Engineer: The target is a cysteine-rich CPCC domain-containing protein, or possibly one domain of it, and the site spans strands, loops and helices. The binder is a nanobody, and numbering runs sequentially along each chain.

Target: MTTGASPCIVCRNLTVGVPGNHEICPVCGWQDDGGDYRDPDRYVGGPNHVTLREARQNYEEFGASERRRVDRVRPPLPEEVAPPQEQARAPVPAPEPSWLEFIDNPEIIRAVYGEQAVPELDGVTVREICWHWEGPSVLIRFDLPAYPDAPPQEWRESRFDTAQVELRLLGAAAALEAGQDCTPVGSIVLGKGSAAPVHVTLDAPRFRARVNARSAVVRAVTGYLRNEPHEE

Starting nanobody: EVQLVESGGGLVQPGGSLRLSCTTSTSFSNIFYNGWYRQAPGKQRELVASIFDGGSTNYADSMKGRFTISRDNARNTVFLEMNNLTTEDTAVYYCNAIVYRSVTQLEDYWGQGTQVTVSS

Predicted complex (target, then binder):
């Protein structure tokens, strides 16, 4: 029973139960990863190895989003075939952009958090902000508010409870203000800047940073034990 | 250990061309990013051009159309072709490589720099 399912953005059949939840369409093989597909010619990355336009063309040509998926798909069930009116409607709207769209190596985050669970940057604990004259570049080192649900094996074996990111902003210009009694817990927002391709804001009580950069790169994602067990 | 060696600098007249090379001591298979930077006397080091492992490139606005970054993986070498040079391009040019140390960590390497002098 697939009543109430949403259209797949590739084949348009009603095969998506929870949009953006990395479900794989059983008809065409497209994985609905919650990525930004508003430009069908842009390669998004993630679990799909083709652009949206290529996937749609592939489905028309050989019945699957990618050739590697041909043996894993089936014809749509009658209840999965969308009514003509829904087939003619605009595609399912793209999800809101994540901050990962503004970094050049989002796979380093996805290697830790998986495709479905982009970590929020609201409530980060800032550990370090460094300006490096050689570049120039800015490094922001911070703890993520949420630990990954399925962390890498090494992290599980080490019983880590905290994930830390080093965000490096290349070709950077920055302003930093820190007041008396500032606290390190705040929000980081990445976006497109008016003066540079990337604009980053960090806001916390009595503390703010503004950075314009040519590129944003995650230098490291590390696990560690922040809440040391109490020993008697 | 990754070592970067720049070459191809020197003295050139305005309007001239140079090709800088940066050779690494290891394979480019784990290189995420190569960058060329420059620093003129009394000025801040600035990004000139960069190339990512997927082939995408970035250029500083003042270098667009004059400079080209490219990579030859067989030779473990990244190049900066510089055309229509002016005296404002006089600087020490540095090669940068950012490599994967693991699936979750990157590491930076810098060359020692090569002098480019543009004068009549």
């Amino acid at each position: 029973m697939t009543t109430g399912a949403s259209p797949c953005i590739v084949c348009r059949n009603l095969t998506v139960g929870v949009p953006g939840n990395h479900e794989i369409c059983p008809v065409c093989g497209w994985q609905d990863d919650g990525g930004d597909y508003r430009d069908p010619d842009r390669y998004v990355g993630g679990p799909n190895h083709v652009t949206l336009r290529e996937a749609r063309q592939n489905y028309e040509e050989f019945g699957a989003s990618e050739r590697r998926r041909v043996d894993r798909v089936r014809p749509p069930l009658p209840e999965e075939v969308a009514p003509p009116q829904e087939q003619a409607r605009a595609p399912v709207p793209a999800p809101e952009p994540s901050w990962l769209e503004f970094i050049d190596n989002p796979e380093i985050i996805r290697a830790v958090y998986g495709e479905q669970a982009v970590p929020e940057l609201d409530g980060v604990t800032v550990r370090e902000i460094c300006w490096h004259w050689e570049g120039p570049s800015v490094l922001i080192r911070f703890d993520l508010p949420a630990y990954p649900d399925a962390p890498p094996q090494e992290w599980r074996e080490s019983r880590f409870d905290t994930a830390q990111v080093e965000l490096r902003l290349l070709g950077a210009a920055a302003a930093l203000e820190a007041g008396q009694d500032c606290t390190p817990v705040g929000s980081i927002v990445l976006g497109k800047g008016s003066a540079a391709p990337v604009h980053v804001t960090l806001d916390a009580p009595r503390f703010r940073a503004r950075v314009n950069a040519r590129s944003a790169v995650v230098r490291a994602v590390t696990g560690y034990l922040r809440n040391e067990p109490h020993e008697e | 250990e990754v070592q970067l060696v720049e070459s191809g600098g020197g003295l050139v007249q305005p309007g001239g061309s140079l090709r800088l090379s940066c050779t690494t001591s290891t394979s480019f298979s784990n290189i995420f990013y190569n960058g060329w930077y420059r620093q003129a006397p009394g000025k801040q080091r600035e990004l000139v051009a960069s190339i990512f492992d997927g082939g995408s490139t970035n250029y500083a606005d003042s270098m667009k159309g004059r400079f080209t970054i490219s990579r030859d993986n067989a030779r473990n070498t990244v190049f900066l072709e510089m055309n229509n040079l002016t005296t404002e391009d006089t600087a020490v040019y540095y090669c940068n490589a950012i490599v994967y140390r693991s699936v979750t960590q990157l590491e930076d390497y810098w060359g020692q720099g090569t002098q480019v002098t543009v004068s009549s």

Analyst: Every structure, gain, loss and unchanged result here is computed rather than measured. The nanobody's CDR3 loop pairs its backbone with the target strand carrying Arg219 and Val221, while CDR1, CDR2 and the framework add contacts.

Engineer: The first trial is T104L in CDR3, where Thr104 rests against target Val221 and shares a backbone hydrogen bond with it. What happens?

Analyst: The modelled interaction gets stronger, and the substitution is kept. Leu104 preserves the backbone bond and settles against target Val112, probably a better partner for a fully nonpolar side chain.

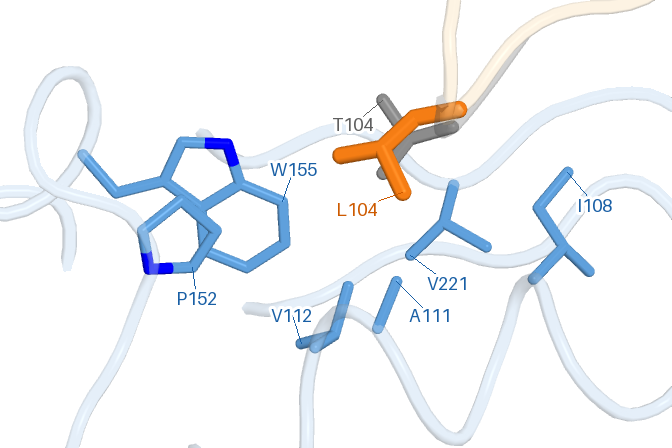
T104L, with the old side chain gray, the new one orange and target residues, including Val112 and Val221, blue. Here and below, any dashes link polar atoms that lie close in one sampled model; a bond that most other predictions lack is treated as absent in the text.

Engineer: What about Y33D with L104V? Tyr33 in CDR1 touches target Leu170, and Leu104 meets target Val112 and Val221.

Analyst: The modelled interaction becomes much weaker, so both are dropped. No reliable pose emerges. Aspartate may be costly beside a hydrophobic residue, and valine may be too short, but their effects cannot be separated.

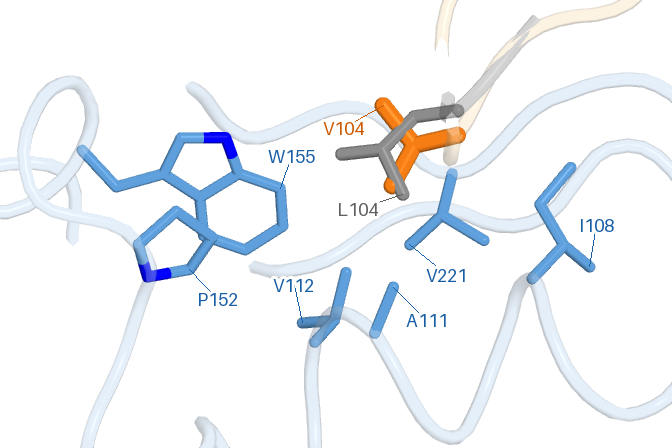
L104V beside target Val112, Trp155 and Val221.

Engineer: And V103K with L104T? Val103 in CDR3 only grazes target Ile108, while Leu104 leans on target Val112.

Analyst: This pair weakens the modelled interaction and is discarded. Lys103 just brushes target Ile108 and Ala111. Thr104 adds a hydrogen bond to the target's Val221 backbone but loses Val112. Undoing the earlier gain is a likely cause, leaving lysine's effect unclear.

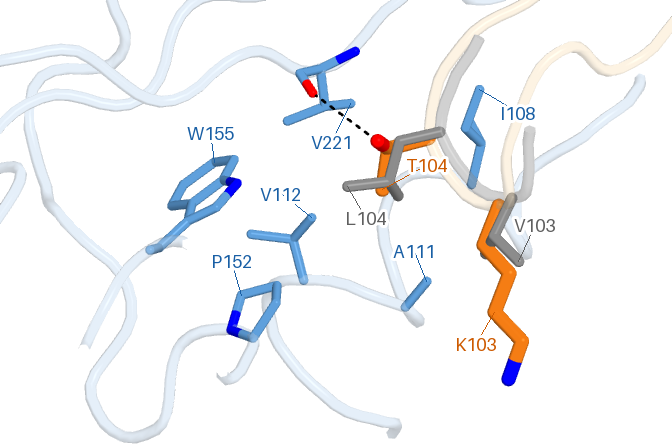
V103K and L104T near target Ile108, Ala111, Val112 and Val221.

Engineer: Next come S56K and Q105R. Ser56 in CDR2 has no lasting contact, and Gln105 in CDR3 skims target Ile108, Arg219 and Ala220.

Analyst: Together they strengthen the modelled interaction and join Leu104 in the best design so far. Lys56 forms a salt bridge with target Asp104. Arg105 lies against target Ala220, though close to the like charge of Arg219. The bridge may outweigh that repulsion, but neither substitution is tried alone.

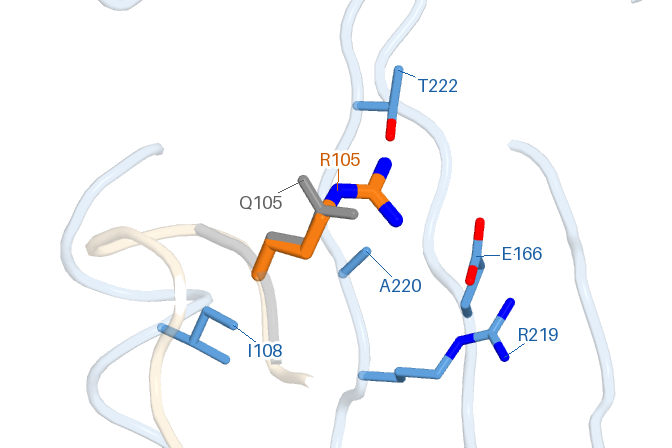
Q105R among target Arg219, Ala220 and Thr222.

Engineer: How does L106W fare? Leu106 in CDR3 lies against target Arg219, and their backbones are hydrogen-bonded.

Analyst: A far weaker modelled interaction results, so leucine stays. Trp106 keeps the backbone bond but shifts its packing to target Asn105, and binder Tyr100 loses its hydrogen bond to target Glu107. The bulky ring probably disturbs the loop's fit.

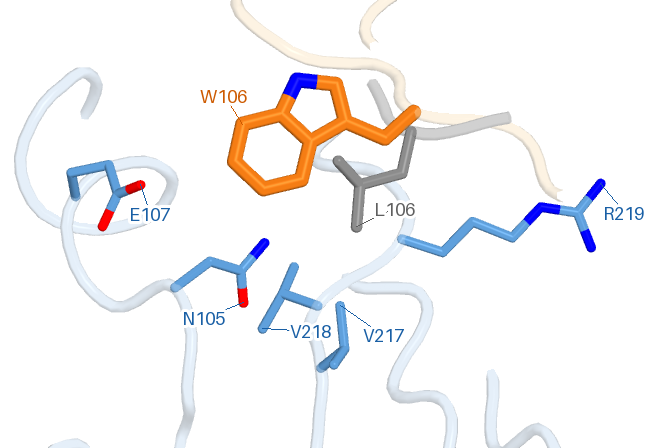
L106W with target Asn105, Glu107 and Arg219.

Engineer: Then Y59R with L104Y? Tyr59 in CDR2 makes a backbone hydrogen bond to target Arg214, and Leu104 now touches target Val112 and Trp155.

Analyst: The modelled interaction gets weaker, and neither is kept. Both positions retain their backbone bonds, but Tyr104 contacts target Ala111, Val112 and Pro152 without Trp155. The ring may fit less well, or Arg59 may be unwelcome near positively charged Arg214.

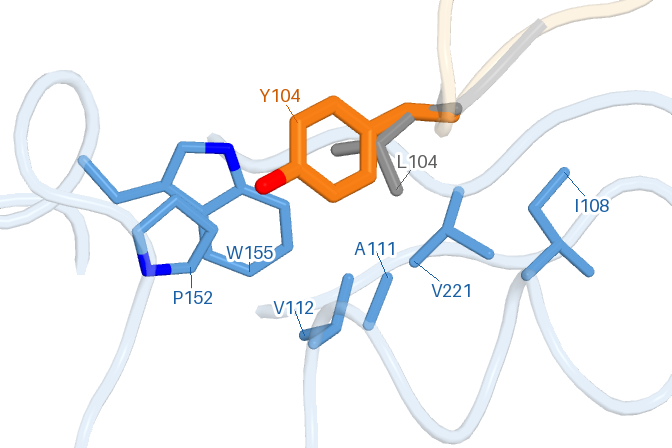
L104Y near target Ala111, Val112, Pro152 and Trp155.

Engineer: In CDR1, Phe32 sits against target Asp104, Asn105 and Val217. What does F32H do?

Analyst: It makes the modelled interaction weaker and is set aside. His32 touches the same residues, so the contacts do not explain the loss. A more polar ring may suit Val217 less well.

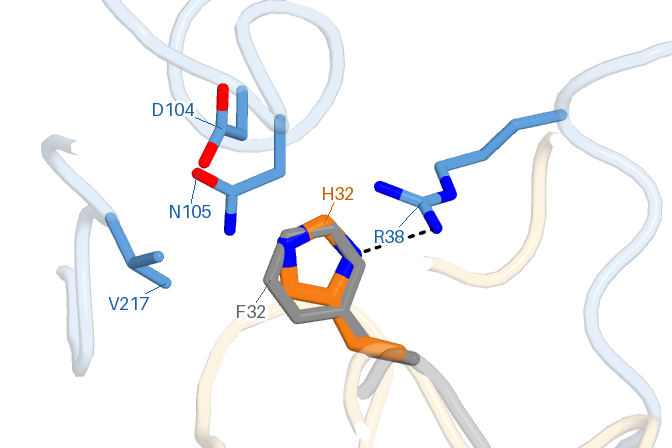
F32H near target Asp104, Asn105 and Val217, with the old binder overlaid on the new pose.

Engineer: What about L106D, replacing the leucine that lies along target Arg219?

Analyst: The modelled interaction weakens sharply, and leucine again stays. There is no dependable pose to inspect. Although aspartate could pair with arginine, losing nonpolar surface and shielding a charge from water probably cost more.

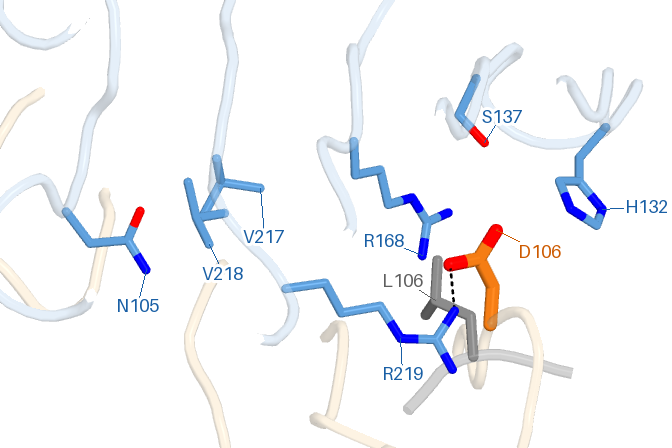
L106D with target Arg168, Val217 and Arg219.

Engineer: And F32L, replacing the ring that touches target Asp104, Asn105 and Val217?

Analyst: This gives a stronger modelled interaction, so Leu32 enters the best design so far. It keeps the Asn105 and Val217 contacts and leaves Asp104, while binder Ile98 gains packing against target Leu170. A smaller side chain that remains hydrophobic may let the surfaces settle together.

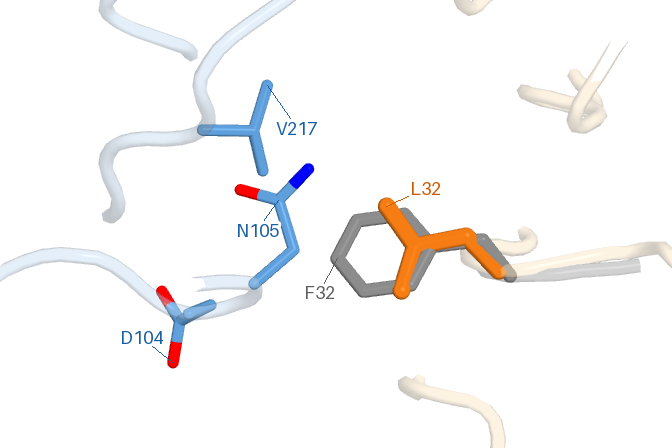
F32L beside target Asp104, Asn105 and Val217.

Engineer: Val103 makes only glancing contact with target Ile108 and Ala111. What comes of V103P?

Analyst: The modelled interaction is essentially unchanged, and valine stays. Pro103 merely brushes Ile108, suggesting a peripheral position that tolerates proline's rigidity.

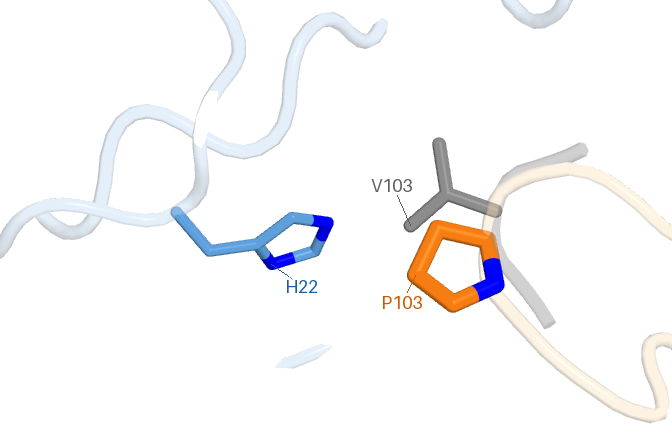
V103P with target His22, the old binder superimposed on the new pose.

Engineer: Suppose N34V accompanies V103P. Asn34 in CDR1 has no regular target partner, and Val103 has those same light contacts.

Analyst: The modelled interaction holds about level, and neither is adopted. Val34 finds no partner, and Pro103 grazes target Ile108. Binder Leu106 loses a contact it has acquired with target Val217, apparently at little cost.

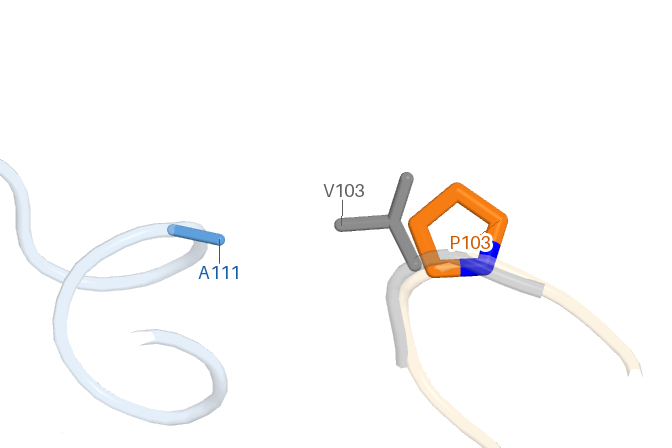
V103P near target Ala111.

Engineer: And I31V with V103P? Ile31 in CDR1 makes no consistent contact, while Val103 skims target Ile108 and Ala111.

Analyst: Again the modelled interaction hardly moves, so neither carries forward. Val31 stays unengaged and Pro103 brushes Ile108, so both probably contribute little. Binder Arg105 and Leu106 lose their packing against target Ala220 and Val217, respectively, without evident penalty.

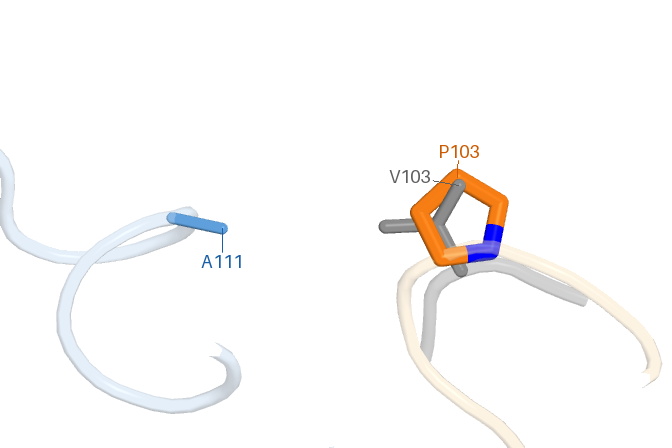
V103P alongside target Ala111.

Engineer: What does N34V do alone, given that Asn34 lacks a steady partner?

Analyst: It leaves the modelled interaction much the same and is not kept. Val34 makes no lasting contact either. Binder Leu106 again parts from target Val217, suggesting that contact is dispensable.

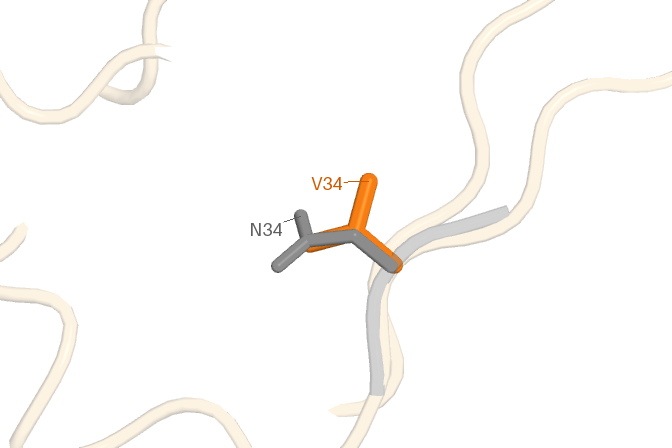
N34V with the old binder overlaid on the new pose and no target residue near enough to draw.

Engineer: How about L32R with Y100M? Leu32 touches target Asn105 and Val217, and Tyr100 in CDR3 hydrogen-bonds to target Glu107.

Analyst: The modelled interaction gets far weaker, and both are rejected. Arg32 scarcely reaches Glu107, and Met100 has no stable contact. Binder Ile98 and Leu106 also lose target Leu170 and Val217, respectively. Lost packing and the missing hydrogen bond probably both matter, in unknown shares.

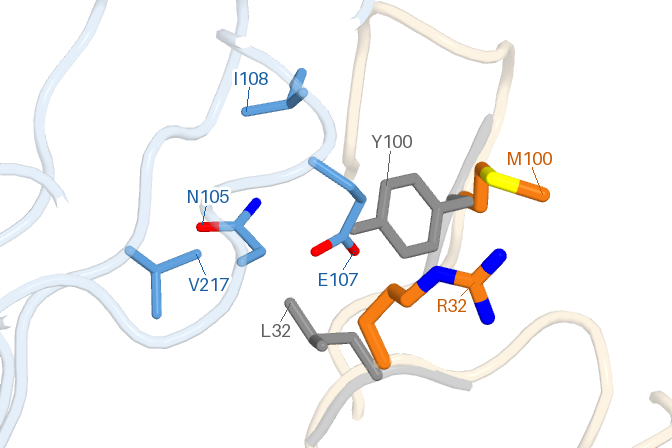
L32R and Y100M near target Asn105, Glu107 and Val217.

Engineer: And G54S with R101Y? Neither Gly54 in CDR2 nor Arg101 in CDR3 consistently touches the target.

Analyst: No clear change appears in the modelled interaction, so the best design so far stands. Ser54 and Tyr101 also remain unengaged, which probably explains the tolerance.

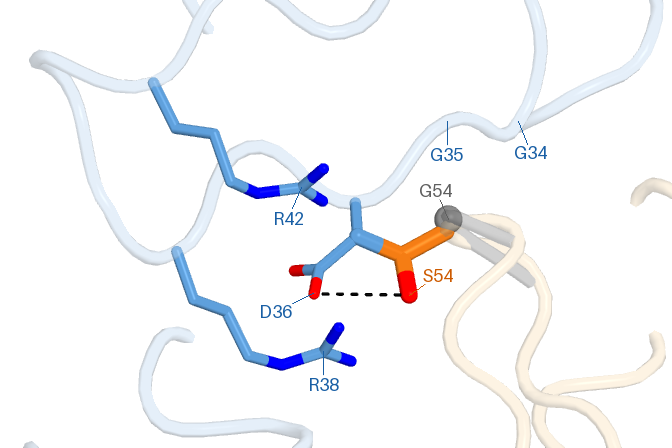
G54S with target Asp36, Arg38 and Arg42, the old binder laid over the new pose.

Engineer: Which design is best overall?

Analyst: The one carrying F32L, S56K, T104L and Q105R. Its modelled interaction is much stronger than the starting design's, and its interface is confidently predicted.

Final nanobody: EVQLVESGGGLVQPGGSLRLSCTTSTSFSNILYNGWYRQAPGKQRELVASIFDGGKTNYADSMKGRFTISRDNARNTVFLEMNNLTTEDTAVYYCNAIVYRSVLRLEDYWGQGTQVTVSS

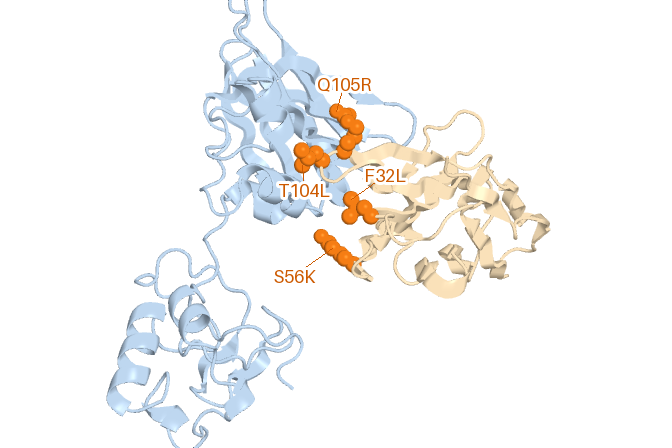
The final complex, with the target pale blue, the binder pale orange and the substituted side chains as orange spheres.

Engineer: What does this target want from a binder?

Analyst: The predictions favor backbone pairing between binder positions 104 and 106 and target Val221 and Arg219, supported by medium-sized hydrophobic side chains. Leucine does best among the residues tried at 104, against target Val112 and Trp155, at 106, along target Arg219, and at 32, against target Asn105 and Val217. Lys56, bridging to target Asp104, and Arg105, touching target Ala220 and hydrogen-bonding to Thr222, are favored as a pair.

The favored design also keeps Tyr33 on target Leu170 and Tyr100 bonded to target Glu107, though neither is varied alone. Its salt bridges from Asp61 to target Arg214 and from Asp108 to target Arg168 go untested.

The predictions argue against tryptophan or aspartate at binder position 106, histidine at 32 and threonine at 104. Less certainly, since the evidence comes from paired substitutions, they disfavor charges at 32 and 33. The substitutions tried at 31, 34, 54, 101 and 103 offer little either way.